Near the start of the target chain a tyrosine is followed directly by two phenylalanines, and lysines flank all three. Such a stretch offers a binder greasy aromatic surface and positive charge within a few residues. It belongs to TsaE, the ATPase subunit of the tRNA (adenosine(37)-N6)-threonylcarbamoyltransferase complex, here from Candidatus Legionella polyplacis; the sequence may be one domain of the protein. The enzyme complex helps modify certain transfer RNAs.

Target sequence: MKKKYFFKILSKRCFQSIIRQLVKVLIPPLILTFSGNIGVGKTTLIRILLKNMGIRDKVVSPTFSIVESYQNSMKNINIYHFDFYRINNICELDNIEIMDYLLQNSVCCIEWPEVIYPFIKKYVDLNFVLSLYEWGRLLSLQCLSKKGEIIMSKLGFYL

The binder was a nanobody, a single antibody domain that reaches its target mainly through three loops, CDR1 to CDR3. Its residues are numbered sequentially along the chain.

Starting nanobody: QVQLQESGGGLVQAGGSLRLSCATSTHISDNLVIAWFRQAPGKEREFVAVLMIVDSDTDYANSVKNRFTISRDNAKNTVYLQMNSLKPEDTAVYYCAAAGYYVEVPNPKFYSNWGQGTQVTVSS

Backbone model:
Amino acid sequence: MKKKYFFKILSKRCFQSIIRQLVKVLIPPLILTFSGNIGVGKTTLIRILLKNMGIRDKVVSPTFSIVESYQNSMKNINIYHFDFYRINNICELDNIEIMDYLLQNSVCCIEWPEVIYPFIKKYVDLNFVLSLYEWGRLLSLQCLSKKGEIIMSKLGFYL
Amino acid sequence: QVQLQESGGGLVQAGGSLRLSCATSTHISDNLVIAWFRQAPGKEREFVAVLMIVDSDTDYANSVKNRFTISRDNAKNTVYLQMNSLKPEDTAVYYCAAAGYYVEVPNPKFYSNWGQGTQVTVSS
Repeated sequence: MKKKYFFKILSKRCFQSIIRQLVKVLIPPLILTFSGNIGVGKTTLIRILLKNMGIRDKVVSPTFSIVESYQNSMKNINIYHFDFYRINNICELDNIEIMDYLLQNSVCCIEWPEVIYPFIKKYVDLNFVLSLYEWGRLLSLQCLSKKGEIIMSKLGFYL
Repeated sequence: QVQLQESGGGLVQAGGSLRLSCATSTHISDNLVIAWFRQAPGKEREFVAVLMIVDSDTDYANSVKNRFTISRDNAKNTVYLQMNSLKPEDTAVYYCAAAGYYVEVPNPKFYSNWGQGTQVTVSS
């Protein structure tokens, strides 16, 4: 049975509350993908996620640099934020060595994964999809690995 | 609180078809999802199909995939389950259920509102 989670997000505070609970059950290494139209709030969601993982740096989408790196010195874990918005085909990734990042003991947050999805899909643990509606946003969360399923089964706020 | 009422159940021969209806007391759009579950005698409720209200996206249990279709009629505030190529193992009480704000799709604990159920019996 494929597990999917849906959340009605009525405000930024809703994002913060859901992400705070999710971080309690996240276990690195993790590969997370984030999909949705421009302006839907993917980078805001990632910013909230990284803040709750202890990152105090300013988080902005690396649209031009493709990847930004962060380190939580208290947890000794590297966190990588990718943005593939400007990537039109997989060959453009030869210079980045994407597999070197995906195989590390780290957390990878990947915006705009669609063009490279066939290449990375088998490594993804959780896929976040944001959609904009008149009342707010819909967050769809899909478990793509056994690890992703285990993480989501421990999410205690579903009580 | 939304109220749900199923209809359309009955006795049918294997290979036959039925369409179940789930009438809602409020606008369908007030819900995040509406889903169908079923319960055979002596078994737990199991997921059958789900409709995401906002975009009409759908998903199905593997046992019914390609045989069952969930759909909606907003004007009638009704969700349908079209059941084709019915098998004796499809015999169960069918329930519609709704969730308003968040859900784990196959898990009945996340659905806050349930209908009373409609019996479907498939004879061989």

Structures and outcomes alike were computed, not measured: each change in binding reflects how favorably a structure prediction model judged that mutant's interface. Whether any of these nanobodies binds in reality is unknown. Each mutant below was built on the running best and compared with it.

## Asparagine 31 to leucine

The edit lay in CDR1 of the binder and replaced a polar amide with a greasy side chain. The starting nanobody had not been placed on the target with confidence, so nothing reliable can be said about what Asn31 touched.

The mutant was predicted to be a tighter binder than the starting design, by a plain margin, and became the running best. Binder Leu31 only grazed the target's Lys8. So slight a contact does not explain the gain.

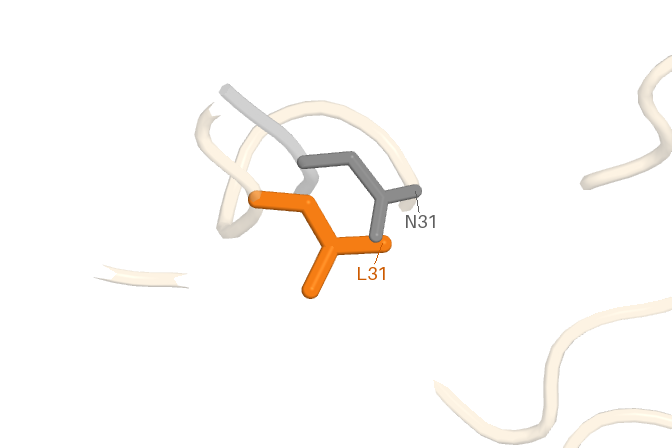
Close-up of asparagine 31 to leucine, with the old side chain in gray and the new one in orange; no target residue, which would be blue, is close enough to be drawn. Dashes in these pictures mark polar contacts in a single prediction; some don't hold up in repeat predictions, and the text doesn't count them.

## Leucine 31 to isoleucine, tyrosine 101 to leucine, glutamate 104 to aspartate

This mutant carried three edits. In the running best, binder Leu31 grazed target Lys8. In CDR3, Tyr101 paired backbone to backbone with Lys8 and rested its ring on target Leu10, while Glu104 hydrogen-bonded to target Tyr5 and lay against it.

The computed affinity of the triple mutant trailed that of the running best by a wide margin, so the running best was kept. The model no longer settled on a trustworthy placement, leaving no new contacts to read. The trial cannot say which of the three edits did the harm.

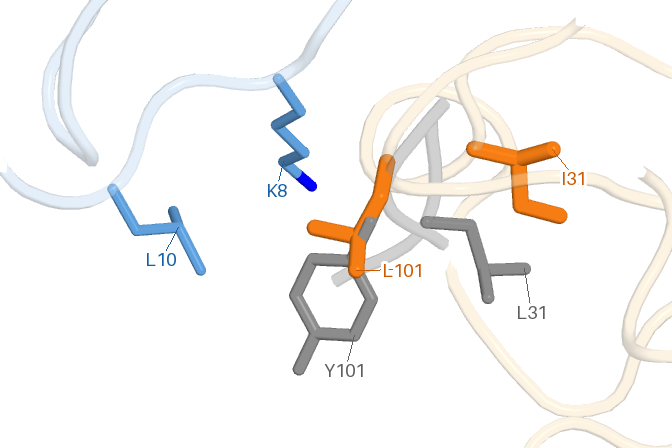
Close-up of tyrosine 101 to leucine and leucine 31 to isoleucine, with target residues Lys8 and Leu10.

## Aspartate 59 to serine, tyrosine 102 to leucine, glutamate 104 to aspartate

Binder Asp59, in CDR2, lay against target Met1. Tyr102, in CDR3, packed its ring on target Phe7 and Leu159. Glu104 had the same contacts with target Tyr5 as before. The three edits shortened an acid, removed a ring and removed an acid's charge, at positions 104, 102 and 59 respectively.

In this mutant the binder's predicted hold on the target was much weaker, and the running best stayed. Confidence in the docked position was lost. Losing the aromatic ring beside Phe7 may have contributed, but the edits came together and the blame cannot be divided.

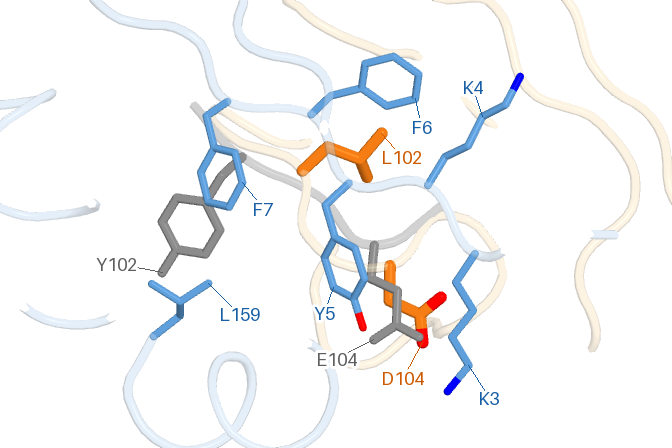
Close-up of glutamate 104 to aspartate and tyrosine 102 to leucine, laid onto the earlier design's pose, with target residues Lys3, Lys4, Tyr5, Phe6, Phe7 and Leu159.

## Aspartate 30 to asparagine

Binder Asp30, in CDR1, hydrogen-bonded to target Lys8 through its backbone. The edit kept the side chain's size and removed its negative charge.

Checked in silico, the edit looked like a wash, and the running best was not replaced. Asn30 merely brushed Lys8, and the backbone hydrogen bond was no longer seen. The likely inference is that neither the acid's charge nor that bond contributed much here.

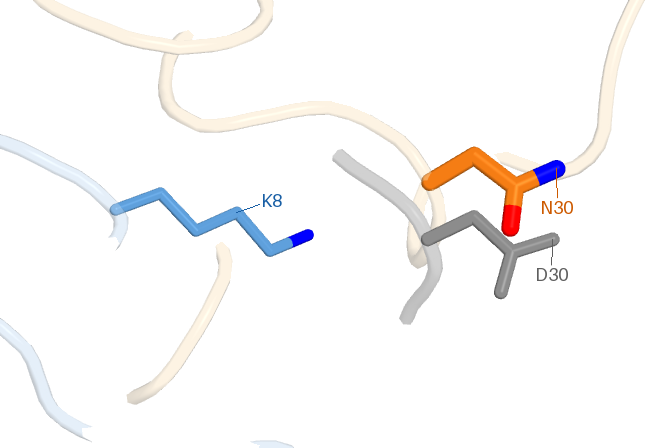
Close-up of aspartate 30 to asparagine, with target residue Lys8.

## Aspartate 59 to proline

Here position 59 was edited alone. Binder Asp59 still lay against target Met1, and the edit exchanged a charged, flexible side chain for a rigid, nonpolar ring.

The mutant was predicted to bind more loosely than the running best, a plain loss, and was set aside. It had no dependable pose, so the fate of the Met1 contact is unknown. Proline's rigidity may have disturbed the CDR2 loop.

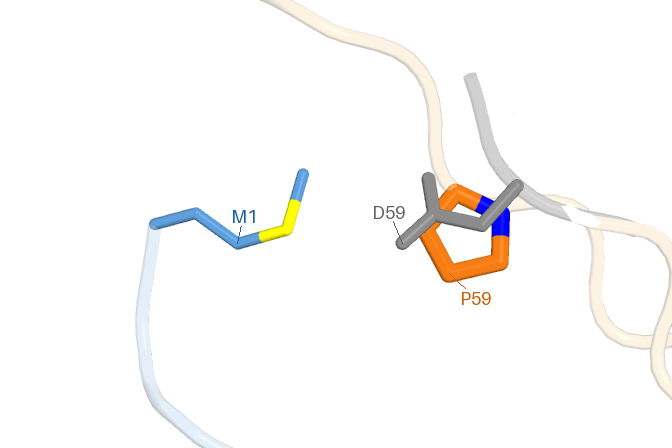
Close-up of aspartate 59 to proline, with target residue Met1.

## Valine 103 to isoleucine

Binder Val103 sat in the middle of CDR3, paired backbone to backbone with target Phe6 and packed against the same residue. Isoleucine is equally greasy and one carbon larger.

The computed affinity trailed that of the running best, again plainly, and the running best stood. The mutant's placement was too uncertain to interpret. Since the character of the side chain had hardly changed, the added bulk is the likelier problem.

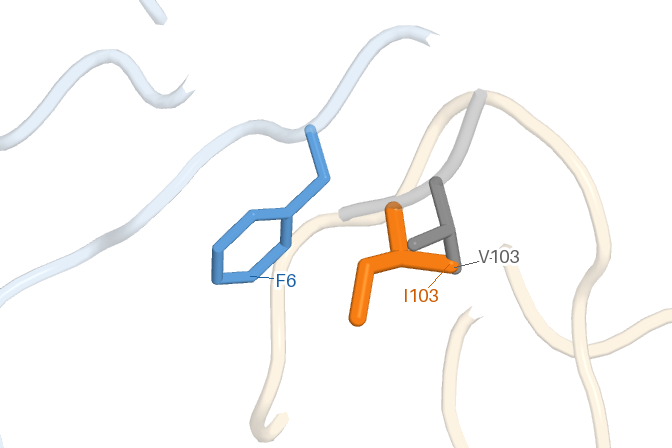
Close-up of valine 103 to isoleucine, with target residue Phe6.

## Valine 103 to tryptophan

The same binder residue, with the same backbone pairing and packing on target Phe6, was now replaced by the largest natural side chain, an aromatic one that might in principle stack on a phenylalanine.

The predicted hold on the target was far weaker, and the running best remained. Again no reliable pose emerged. The result fits the idea that this position has little room for a larger side chain.

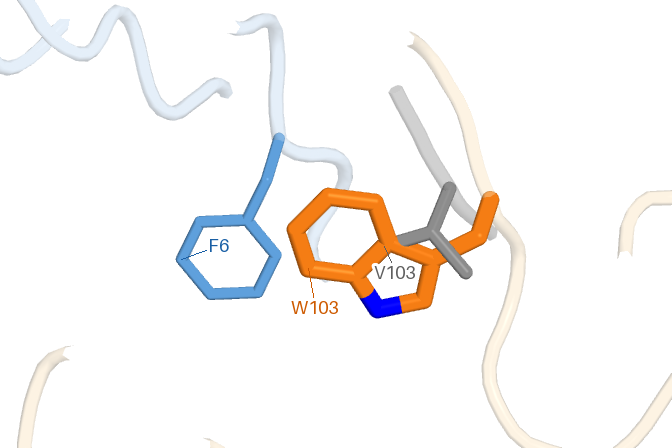
Close-up of valine 103 to tryptophan, with target residue Phe6.

## Aspartate 30 to lysine, tyrosine 102 to valine, valine 103 to leucine

Three edits were combined. Binder Asp30 made its backbone hydrogen bond to target Lys8, Tyr102 packed on target Phe7 and Leu159, and Val103 paired with and packed on target Phe6.

In silico, the mutant looked like a severe downgrade, and the running best was retained. The model could not place it with confidence. Lysine 30 would bring positive charge near Lys8, valine 102 lacks a ring, and leucine 103 is larger than valine. Any of these could have hurt, and the trial does not separate them.

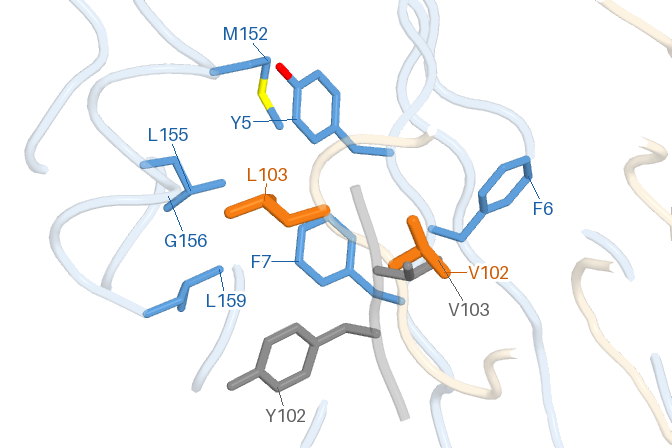
Close-up of valine 103 to leucine and tyrosine 102 to valine, with target residues Tyr5, Phe6, Phe7, Met152, Leu155, Gly156 and Leu159.

## Valine 54 to alanine, tyrosine 101 to leucine, proline 106 to threonine

Binder Val54, in CDR2, packed on target Tyr133. Tyr101 paired backbone to backbone with target Lys8 and leaned on Leu10. Pro106, further along CDR3, had no steady contact with the target.

This mutant was predicted to bind much more tightly than the running best and took its place. Ala54 still packed on Tyr133. Leu101 kept the backbone pairing with Lys8 but gave up Leu10, and Thr106 now packed on target Met1. Unedited Glu104 lost its hydrogen bond to Tyr5 yet gained contact with target Lys3, where opposite charges may help. The gain belongs to the three edits jointly.

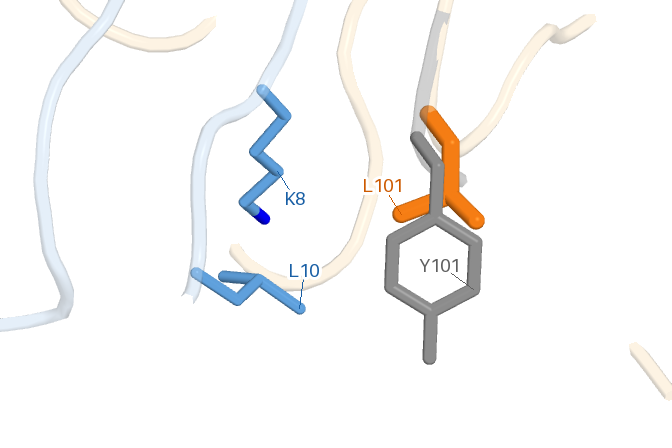
Close-up of tyrosine 101 to leucine, with target residues Lys8 and Leu10.

## Phenylalanine 110 to tyrosine

Binder Phe110, near the end of CDR3, just reached target Tyr5. The edit kept the ring and added a hydroxyl group.

The predicted affinity equaled that of the running best, which was left unchanged. Tyr110 still brushed Tyr5 and now also grazed target Gly156. Contacts this light probably carry little of the binding, so a small change in polarity had little to act on.

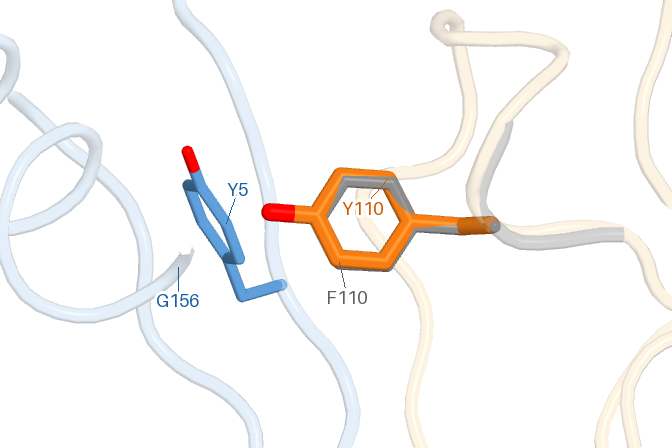
Close-up of phenylalanine 110 to tyrosine, with target residues Tyr5 and Gly156.

## Aspartate 59 to glycine, tyrosine 102 to proline, valine 105 to isoleucine

Binder Asp59 rested on target Met1, and Tyr102 on Phe7 and Leu159. Val105 paired backbone to backbone with target Lys4 and packed on Phe6. The edits removed one side chain, replaced an aromatic ring with a rigid one and enlarged a valine.

The binder's modelled hold was much weaker, and the running best stayed. No credible pose was left to examine. Proline cannot offer a backbone NH for hydrogen bonding and may disrupt a paired strand, but the share of each edit is unknown.

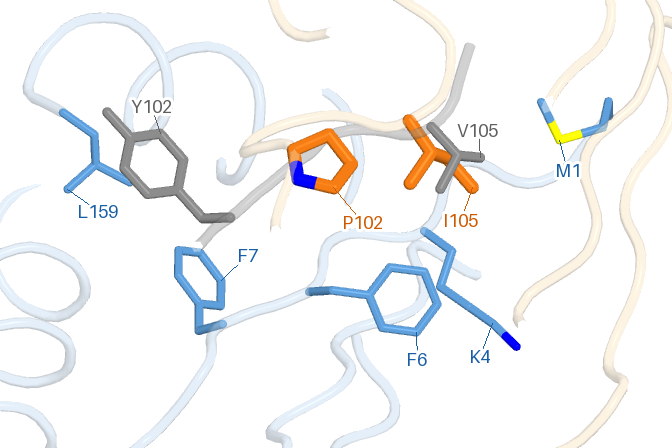
Close-up of valine 105 to isoleucine and tyrosine 102 to proline, with target residues Met1, Lys4, Phe6, Phe7 and Leu159.

## Glycine 100 to arginine

Binder Gly100, early in CDR3, only skimmed target Lys8. The edit put a long, positively charged side chain where there had been none.

Checked in silico, this looked like a plain upgrade, and the mutant became the running best. Yet Arg100 also just skimmed Lys8, and the backbone hydrogen bond from binder Asp30 to Lys8 disappeared. The contacts do not explain the improvement, and two positive charges near each other would not be expected to attract.

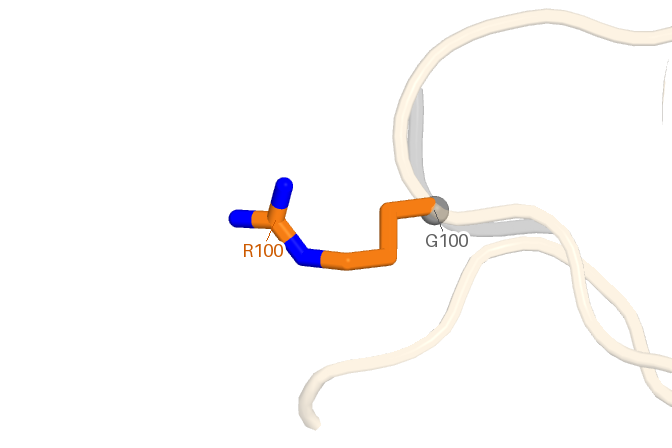
Close-up of glycine 100 to arginine; no target residue is close enough to be drawn.

## Aspartate 57 to glutamate

Binder Asp57, in CDR2, had no steady contact with the target. The edit lengthened the side chain and kept its negative charge.

The mutant was predicted to be on par with the running best, which was kept. Glu57 made no steady contact either. With charge preserved and nothing touched, little change was to be expected.

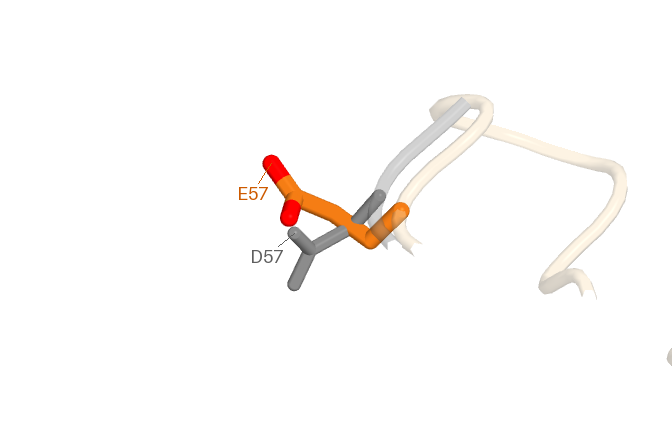
Close-up of aspartate 57 to glutamate; no target residue is close enough to be drawn.

## Glutamate 104 to glycine

Binder Glu104, at the center of CDR3, packed on target Lys3 and Tyr5. Glycine took away the whole side chain, and its charge with it.

The computed affinity fell far behind that of the running best, which remained in place. The docked position became unreliable. Because this was a single edit, the loss can be assigned to position 104. The missing acid beside Lys3 is a likely reason.

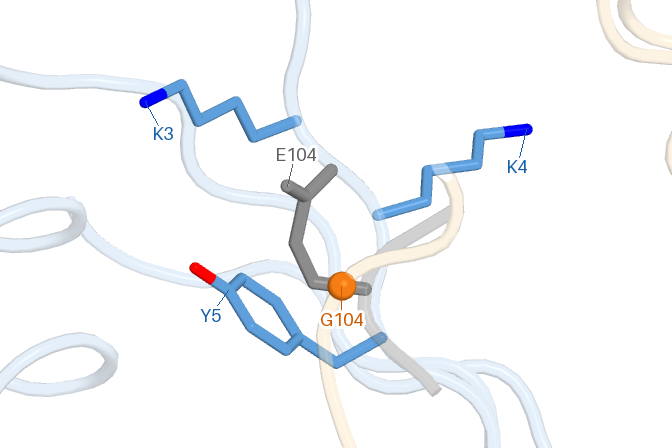
Close-up of glutamate 104 to glycine, with target residues Lys3, Lys4 and Tyr5.

## Methionine 52 to valine

Binder Met52, in CDR2, packed on target Phe6 and Leu138. Valine is also greasy, but shorter and less flexible.

The binder's predicted hold on the target was plainly stronger, and the mutant became the running best. Val52 kept Phe6 and lost Leu138, so the contacts alone do not account for the gain. A compact side chain may simply suit this spot better.

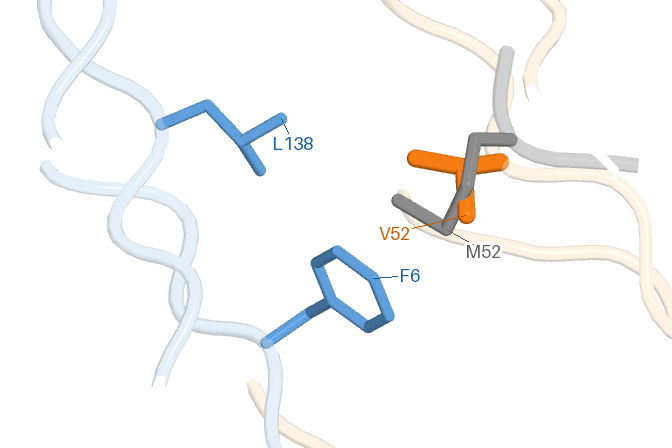
Close-up of methionine 52 to valine, with target residues Phe6 and Leu138.

## Glutamate 104 to arginine

Binder Glu104 again packed on target Lys3 and Tyr5. This edit kept a long side chain but reversed its charge.

In silico it looked like a severe downgrade, and the running best was kept. This time there were contacts to read. Arg104 held Tyr5 but not Lys3. Binder Leu32 gained Phe7, and Val52 and Asp57 gained Met1, while Phe47 and Thr106 lost Met1 and Val105 lost its backbone pairing with Lys4. Repulsion between arginine and the target's lysines probably contributed.

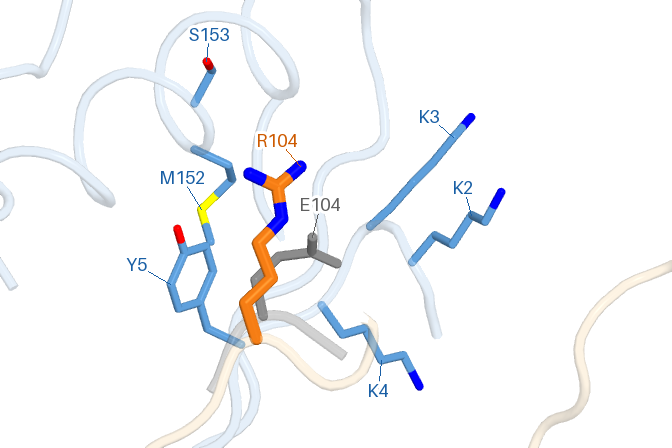
Close-up of glutamate 104 to arginine, with target residues Lys2, Lys3, Lys4, Tyr5, Met152 and Ser153.

## Aspartate 30 to asparagine, on the newer background

The earlier CDR1 edit was repeated on the current running best, where binder Asp30 no longer made a backbone hydrogen bond and only touched target Lys8 lightly.

The mutant was again predicted to be on par with the running best, which stayed. Asn30 touched Lys8 just as lightly. The acid's charge seems to matter little here.

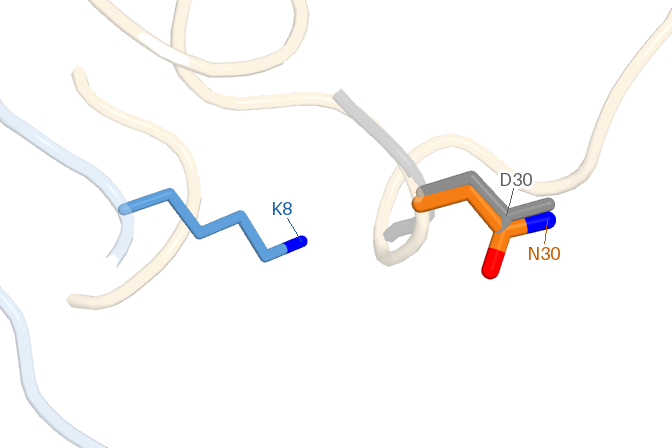
Close-up of aspartate 30 to asparagine, with target residue Lys8.

## Proline 108 to glutamate

Binder Pro108, late in CDR3, had no steady contact with the target. The edit replaced a rigid, nonpolar residue with a flexible, charged one.

The predicted affinity equaled that of the running best, so the design was not changed. Glu108 found no steady partner, which probably explains why even this large change in chemistry made no clear difference.

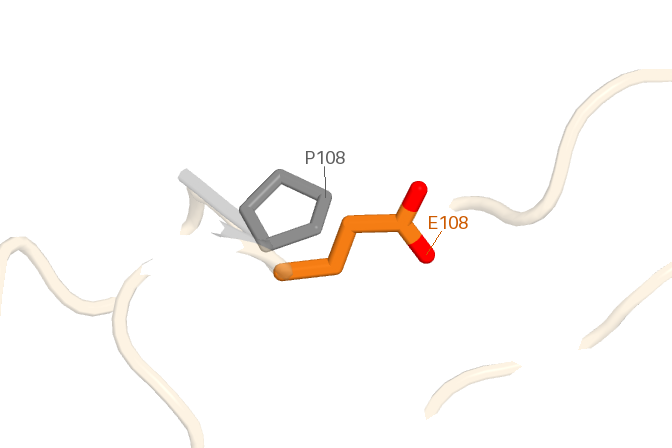
Close-up of proline 108 to glutamate; no target residue is close enough to be drawn.

## The best design

The overall best was the mutant that introduced valine 52. It also carried leucine 31, alanine 54, arginine 100, leucine 101 and threonine 106. It was predicted to bind far better than the starting nanobody, with a confidently modelled interface.

Best nanobody: QVQLQESGGGLVQAGGSLRLSCATSTHISDLLVIAWFRQAPGKEREFVAVLVIADSDTDYANSVKNRFTISRDNAKNTVYLQMNSLKPEDTAVYYCAAARLYVEVTNPKFYSNWGQGTQVTVSS

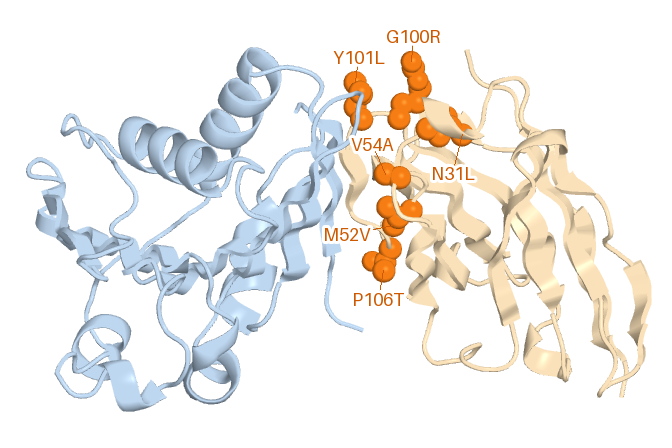
The whole final complex, with the target in pale blue, the binder in pale orange and the side chains that differ from the start as orange spheres.

## What this target wants from a binder

The predictions favor a CDR3 that pairs with the target's first strand through its backbone: binder Leu101 with Lys8, Val103 with Phe6, and Val105 with Lys4. Position 103 wants a compact, greasy side chain. Isoleucine and tryptophan each lost alone, and leucine lost in company. Valine is the proven choice at 105 only in the sense that isoleucine was never tried there by itself.

Position 104 wants glutamate, close to target Lys3 and Tyr5. Glycine and arginine each lost heavily as single edits. Aspartate appeared only in losing combinations, so its own effect is unresolved.

Position 102 appears to want tyrosine against Phe7 and Leu159, although every replacement was tested alongside other edits. At 59, aspartate beside Met1 is favored over proline; serine and glycine remain unseparated from their companions. At 52, valine on Phe6 is preferred to methionine.

Leucine 31 and arginine 100 helped without a clear contact to explain it. Alanine 54, leucine 101 and threonine 106 helped as a set. Positions 30, 57, 108 and 110 tolerated the single edits tried. Above all, the predictions advise against extra bulk at 103 and against losing or reversing the negative charge at 104.